Side-chain swaps in a minibinder against a YCII-related domain-containing protein

The target is a YCII-related domain-containing protein from Pseudomonadota, or possibly one domain of it.

Target sequence: MLYLVVLTYLRPLAEVDAQLAAHRAYLTEHYRAGHFLLSGPQDPRRGGVILARADAREIVETWVAQDPFHRAGVASYEIIGWQPLLRAAEVPECLAPAASVP

Starting binder sequence: SISMKEQKSILKYLEKVDAAGENAVDYGIPEKSLKRLLKRFKKQLKETSDPEERKILKKLIKIIKKIIKIIEKAN

The two are predicted to dock like this:
């Protein structure tokens, strides 16, 4: 199942940026494990979004706990589980196996 | 249900948390999330006959209960 993890910054960008290297190392580990598929800053830069793949919401909650941003208290998190029913042809089927190309 | 691949991954992580002993609270795992995982793994243990999966689930249940107790003591 896919999950959007929406981060909203709670602290000034200078404090967020102080954690950024650790946050990127954390993301790298989860990309390598196949947990994270896409991520990046919001525009405007008031938070971030992570697209994750997991078997349950509670698993994603344990991944959020590992984030240096969470430990430092610089971001809040919303986890949105969803089932893609439609995909563009350019999106690999393996990311959304139940989705149709309209 | 949570696959054996994800069971193994979370078990490895929780073993690190457990190794911290009383400092397990510093990992910031929500107690509510651990309780929901415990409930899921207990259900899956009742439903599986795979000996390897049963072994992993028993370890997960034991370690999650221990971590929850540490968190509850700290509160």

All structures and effects on binding here are computed, not measured, and reflect how a structure prediction model judges the interface.

1. Problem: The starting design is the current lead. What happens with asparagine in place of Ser3, in its opening loop, and isoleucine in place of Glu6, in helix 1? Solution: Predicted binding is greatly reduced, and both swaps are dropped. In the lead, Ser3 and Glu6 hydrogen-bond to target Asp55, and Glu6 also rests against target Ala54. The variant cannot be placed reliably on the target. Disrupted bonding to Asp55 may be responsible, but neither swap can be blamed alone.

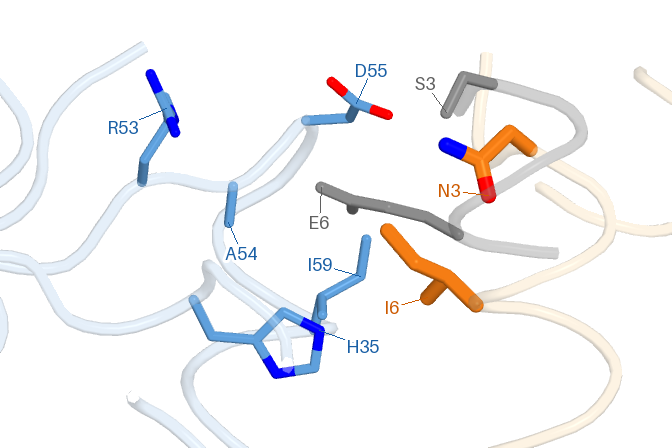
Asparagine in place of Ser3 and isoleucine in place of Glu6 near target Ala54 and Asp55, with old side chains gray, new ones orange and target residues blue. Here and below, any dashes link polar atoms that lie close in one sampled model; only those that persist from model to model count as bonds in the text.

2. Problem: How does the binder fare with glutamate in place of Ser9, in helix 1? Solution: It is expected to be a stronger binder and becomes the current lead. Serine only grazes His35, in a target loop, whereas glutamate hydrogen-bonds to it. The longer side chain probably helps by bringing an acceptor within reach of the histidine ring.

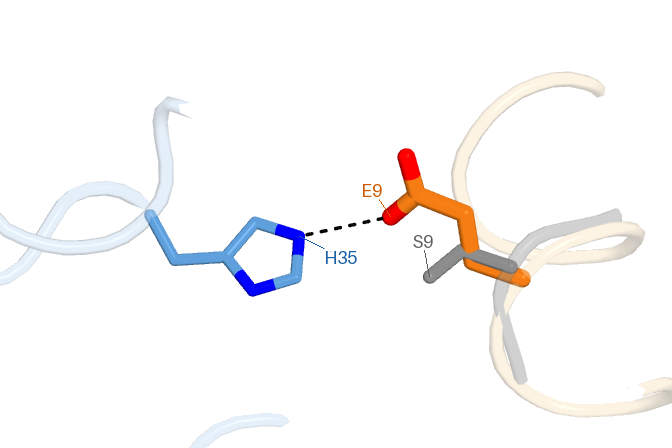
Glutamate in place of Ser9, beside target His35.

3. Problem: What does phenylalanine in place of Glu6 do in the binder's first helix? Solution: Predicted binding is essentially unchanged, so Glu6 stays. Glutamate hydrogen-bonds to the backbone of target Asp55 but sits near that residue's negative charge. Phenylalanine loses the bond, keeps contact with target Ala54 and Asp55, and reaches target Ile59 and Trp63. Binder Ile10 meanwhile loses its packing against target Thr62. The added nonpolar contact and relief from repulsion may roughly offset these losses.

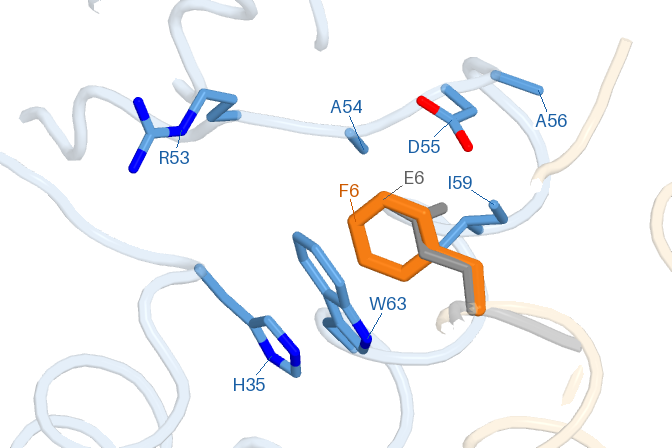
Phenylalanine in place of Glu6, among target Ala54, Asp55, Ile59 and Trp63.

4. Problem: The binder takes leucine in place of Ile10, in helix 1, and asparagine in place of Arg36, in helix 3. How does it compare? Solution: It outperforms the current lead in silico, and both swaps carry forward. Leu10 meets target Ile59 and Thr62 more lightly than isoleucine does. Asn36 still lies against target Glu58, giving up arginine's salt bridges to target Glu58 and Glu61 but also removing a positive charge near target Arg57. Reduced repulsion could explain the gain, although the swaps are not tested separately.

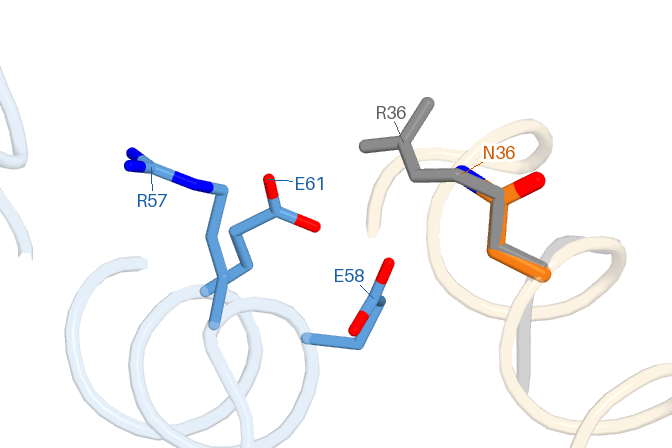
Asparagine in place of Arg36, with target Arg57, Glu58 and Glu61.

5. Problem: What follows from isoleucine in place of Leu37 and tyrosine in place of Arg40, both in binder helix 3? Solution: The variant is far inferior by the score and is set aside. In the current lead, both residues lie against target Glu58, and Arg40 also forms a salt bridge with it and contacts target Ala56. No dependable arrangement emerges for the variant. Tyrosine cannot supply the salt bridge, a plausible cost, though isoleucine's different branching may matter too.

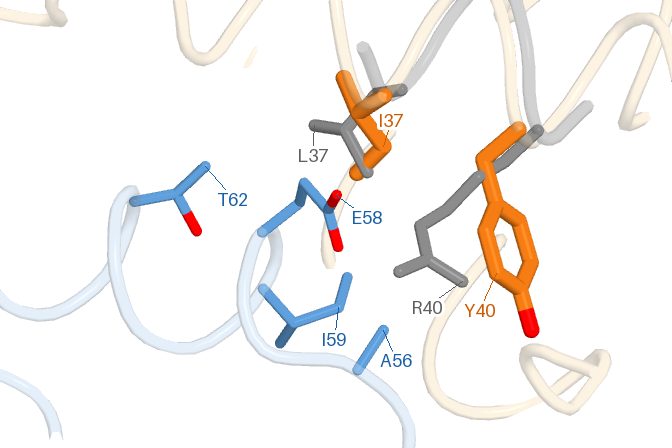
Isoleucine in place of Leu37 and tyrosine in place of Arg40, near target Ala56, Glu58 and Ile59.

6. Problem: Consider aspartate in place of Glu6, in helix 1, with arginine in place of Ile29, in a binder loop. What is predicted? Solution: A much weaker binder is expected, and the current lead stands. Aspartate has less reach than the glutamate that bonds to the backbone of target Asp55. Arginine puts a long, charged chain where Ile29 brushes target Thr62 and Ala65. Either could be disruptive, and the modelled complex is too uncertain to say which.

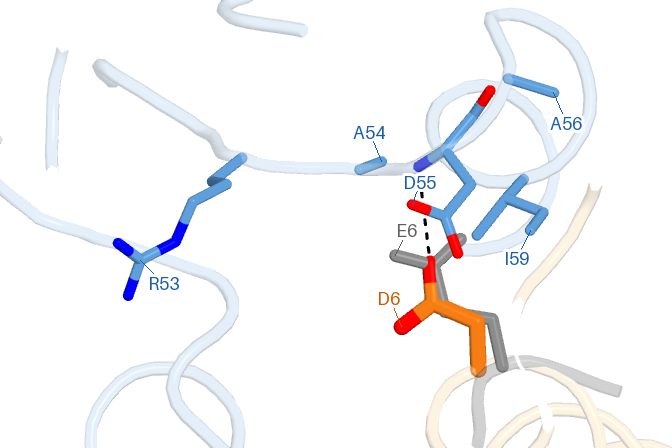
Aspartate in place of Glu6, near target Ala54 and Asp55.

7. Problem: How does the binder respond to lysine in place of Ser33 and valine in place of Arg40, both in helix 3? Solution: It underperforms badly in silico, so neither swap is kept. In the current lead, Ser33 hydrogen-bonds to target Glu61 and Arg40 pairs with the charge of target Glu58. The variant has no trustworthy placement. Lysine might seem suited to this acidic patch, but any benefit may be outweighed by its bulk or by valine's inability to form a salt bridge.

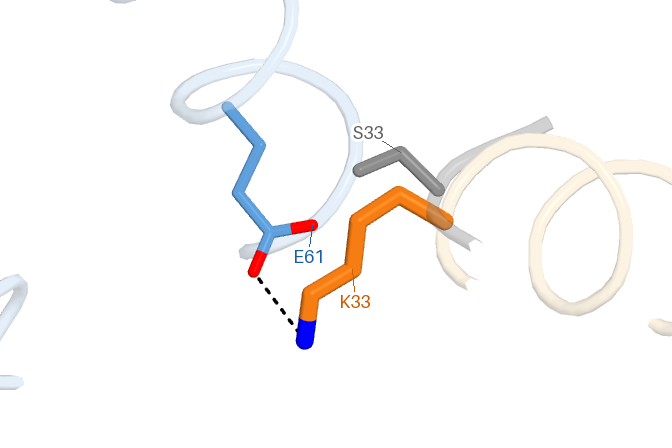
Lysine in place of Ser33, beside target Glu61.

8. Problem: What is the effect of isoleucine in place of Lys5, in binder helix 1? Solution: The variant is about level by the score, and Lys5 remains. Lysine only skims target Ala33, and isoleucine makes no lasting contact with the target. So faint a touch apparently contributes little.

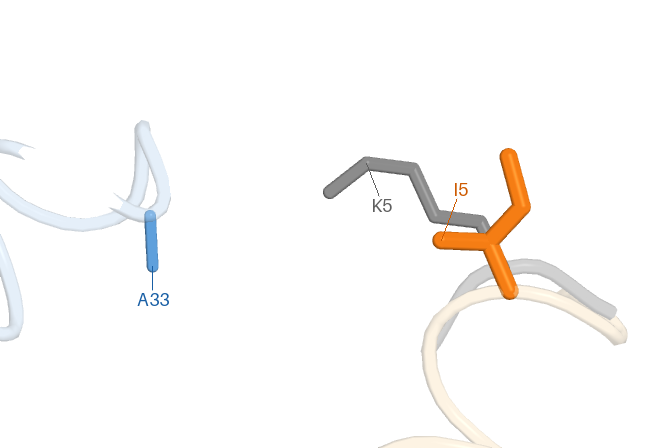
Isoleucine in place of Lys5, near target Ala33.

9. Problem: Binder helix 4 receives lysine in place of Arg54. What happens? Solution: Predicted binding is about the same, and the swap is not adopted. Neither side chain engages the target consistently, and both are positive, so the interface probably feels little difference.

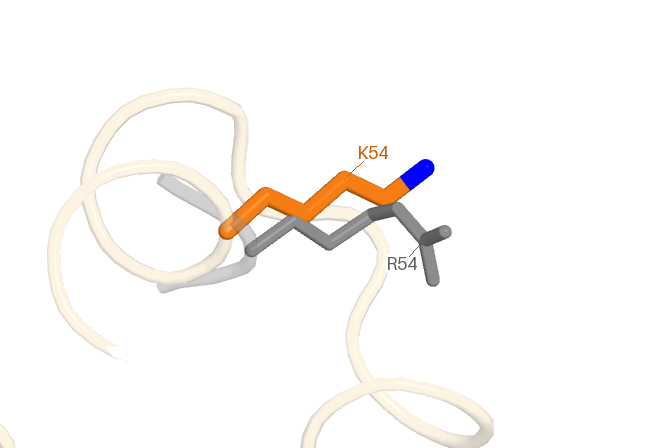
Lysine in place of binder Arg54, with no target residue near enough to draw.

10. Problem: What comes of arginine in place of Lys5 and arginine in place of Leu10, both in binder helix 1? Solution: Predicted binding is sharply reduced, leaving the current lead as it is. There, Lys5 lightly touches target Ala33, as Leu10 does target Ile59 and Thr62. The variant's position on the target is unresolved. A large charged group beside nonpolar Ile59 is the likelier difficulty, since position 5 tolerates isoleucine, but this trial does not isolate it.

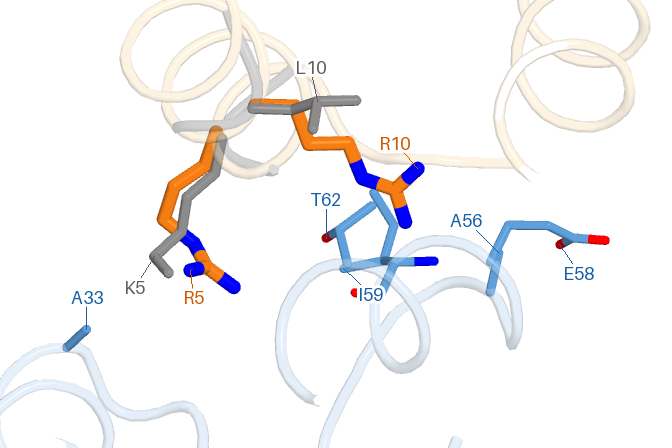
Arginine in place of both Lys5 and Leu10, overlaid on the earlier design's pose, near target Ala33, Ile59 and Thr62.

11. Problem: How does the binder do with asparagine in place of Tyr13, in helix 1, and lysine in place of Asn36, in helix 3? Solution: By the score it is markedly inferior, and both swaps are discarded. Asn13 keeps tyrosine's contact with target Gln66 and adds a hydrogen bond, while Lys36 keeps contact with target Glu58. Elsewhere, binder Lys5 bonds to the backbone of target Ala33, binder Leu37 meets target Ile59, and binder Arg40 leaves target Ala56. These contacts do not readily explain so large a drop.

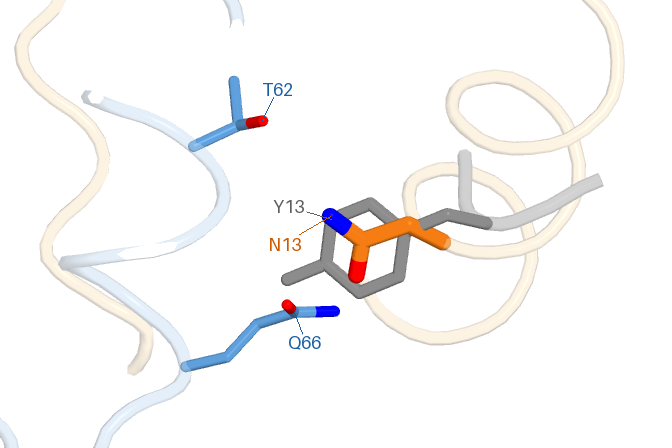
Asparagine in place of Tyr13, with target Thr62 and Gln66.

12. Problem: What does lysine in place of Ile2 do in the binder's opening loop? Solution: This is expected to be a far weaker binder, so Ile2 stays. Isoleucine nestles against target Asp55, Ala56 and Ile59, whereas lysine leaves that patch and lies near the like charge of target Arg53. Binder Ser3 loses its backbone hydrogen bond to Asp55, and binder Arg40 its salt bridge to target Glu58. New contacts, from binder Glu6 to Ile59 and from Arg40 to the Asp55 backbone, apparently cannot compensate.

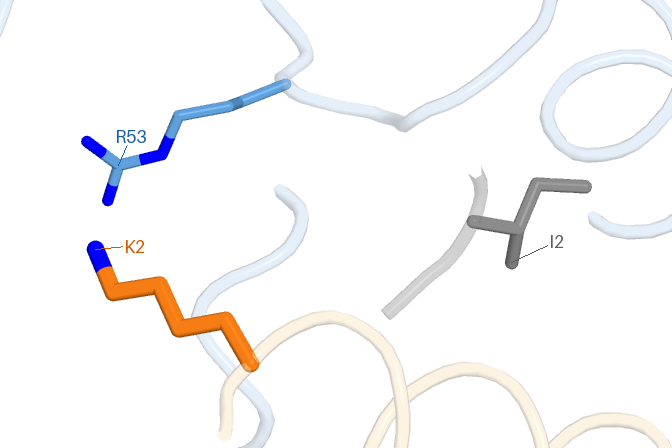
Lysine in place of Ile2, near target Arg53, with the old binder overlaid on the new pose.

13. Problem: Suppose binder helix 1 has histidine in place of Tyr13. How does it rank? Solution: It roughly matches the current lead in silico, and Tyr13 is retained. Both rings lie against target Gln66, and binder Lys5 gains a hydrogen bond to the backbone of target Ala33. A flat ring may be what suits this position, although the asparagine of trial 11 comes with a second swap and cannot confirm that.

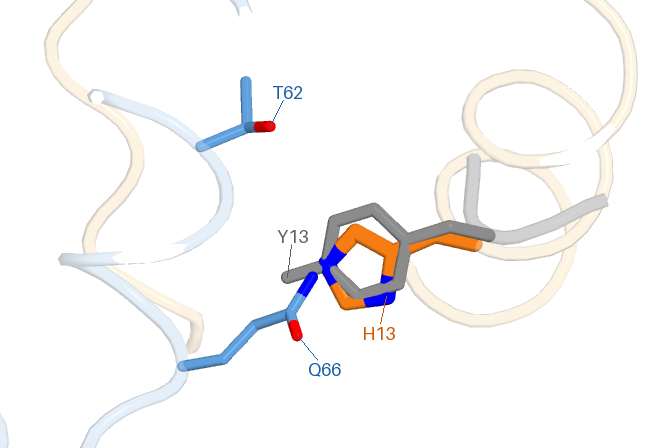
Histidine in place of Tyr13, with target Thr62 and Gln66.

14. Problem: What is predicted for aspartate in place of Ser49, in a binder loop? Solution: Computed binding is practically unchanged, and serine is kept. Neither residue holds a contact with the target, so the added charge presumably lies too far away to matter.

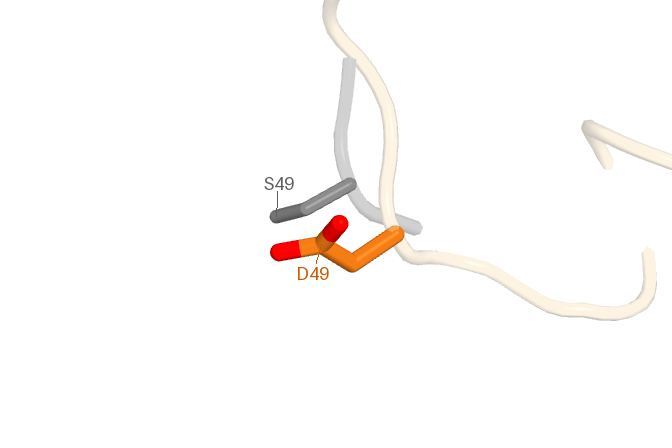
Aspartate in place of binder Ser49, with no target residue within drawing range.

15. Problem: How does arginine in place of Glu6, in helix 1, affect the binder? Solution: It underperforms the current lead in silico and is not carried forward. Arginine contacts target Asp55 and Trp63, but loses glutamate's contact with target Ala54 and its hydrogen bond to the Asp55 backbone. An opposite charge near Asp55 seems insufficient. Phenylalanine may cope without that bond because it keeps Ala54 and adds broader nonpolar contact.

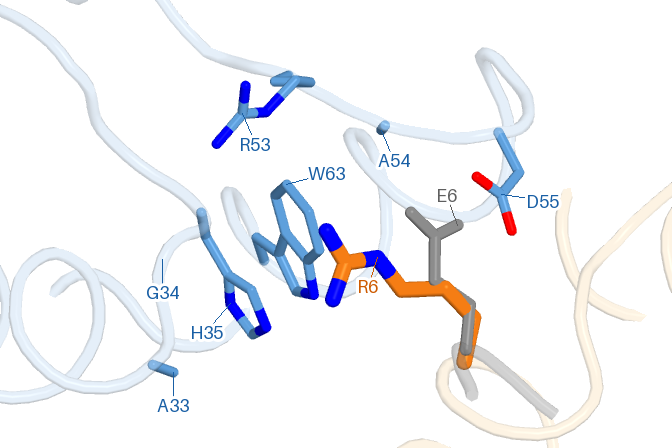
Arginine in place of Glu6, among target Arg53, Ala54, Asp55 and Trp63.

16. Problem: What happens with glutamate in place of Asp26, in binder helix 2? Solution: The variant is expected to bind about as well, and Asp26 remains. Both residues make a backbone hydrogen bond with target Arg71, an interaction that probably depends little on side-chain length.

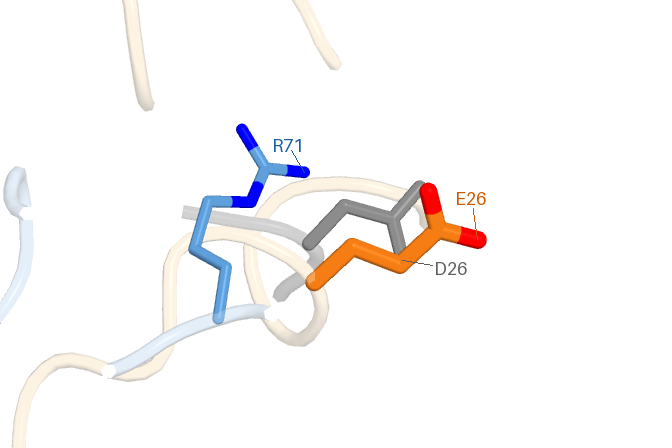
Glutamate in place of Asp26, beside target Arg71.

17. Problem: The binder's opening loop takes asparagine in place of Ile2. What results? Solution: Predicted binding falls steeply, and the current lead holds. Asparagine makes no persistent contact, abandoning target Asp55, Ala56 and Ile59. Binder Glu6 gains contact with target Ile59 and Trp63, but binder Ser3 again loses its backbone bond to Asp55, and binder Arg40 its salt bridge to target Glu58. Similar losses with neutral asparagine and charged lysine suggest that isoleucine's nonpolar bulk anchors this region.

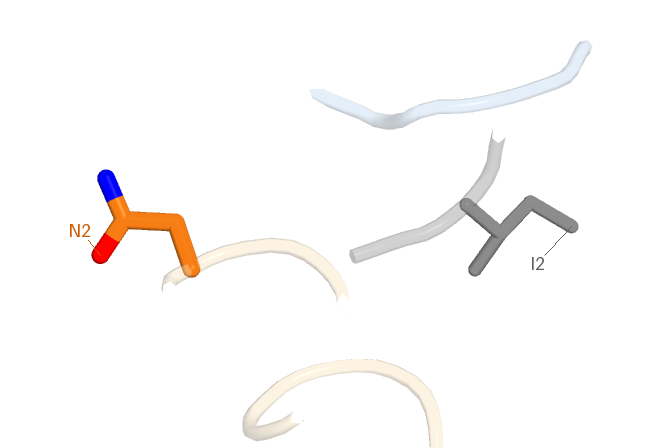
Asparagine in place of Ile2, with the old binder overlaid on the new pose and no target residue near enough to draw.

18. Problem: How does the binder fare with threonine in place of Ser33, in helix 3? Solution: It is superior by the score and becomes the current lead. Threonine preserves serine's contact and hydrogen bond with target Glu61 and also settles against target Glu58. Its extra methyl group likely improves the fit against the target helix while the hydroxyl keeps its role.

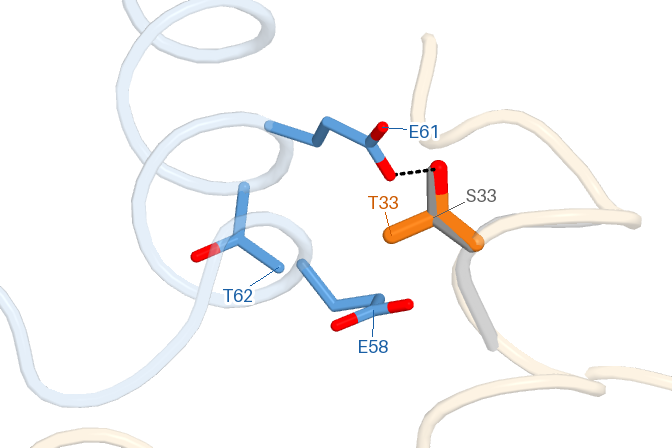
Threonine in place of Ser33, with target Glu58, Glu61 and Thr62.

The best design overall is that of trial 18. It carries glutamate in place of Ser9, leucine in place of Ile10, threonine in place of Ser33 and asparagine in place of Arg36. Its interface is modelled with confidence, and it is expected to be a much stronger binder than the starting design.

Final binder sequence: SISMKEQKELLKYLEKVDAAGENAVDYGIPEKTLKNLLKRFKKQLKETSDPEERKILKKLIKIIKKIIKIIEKAN

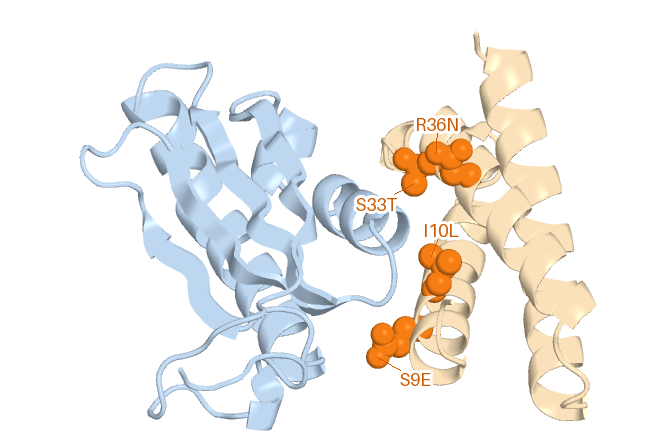
The whole final complex, with the target pale blue, the binder pale orange and side chains that differ from the start as orange spheres.

Against this target, the predictions favor a nonpolar side chain such as isoleucine at binder position 2, seated on target Asp55, Ala56 and Ile59. Nearby, binder Ser3 and Glu6 hydrogen-bond to Asp55, though phenylalanine serves about equally at position 6. Further along helix 1, they favor glutamate at position 9 to reach target His35, and accept leucine at 10 against target Thr62 and a tyrosine or histidine ring at 13 against target Gln66.

On binder helix 3, facing target Glu58 and Glu61, the predictions favor threonine at position 33. The best design also has neutral Asn36, nonpolar Leu37 and a salt-bridging Arg40, though the evidence for these comes from paired swaps. The predictions argue against polar side chains at binder position 2 and arginine at 6 and, less certainly, against positive charge at 10 or 36 and the removal of Arg40. The single swaps tried at binder positions 5, 26, 49 and 54 make little computed difference.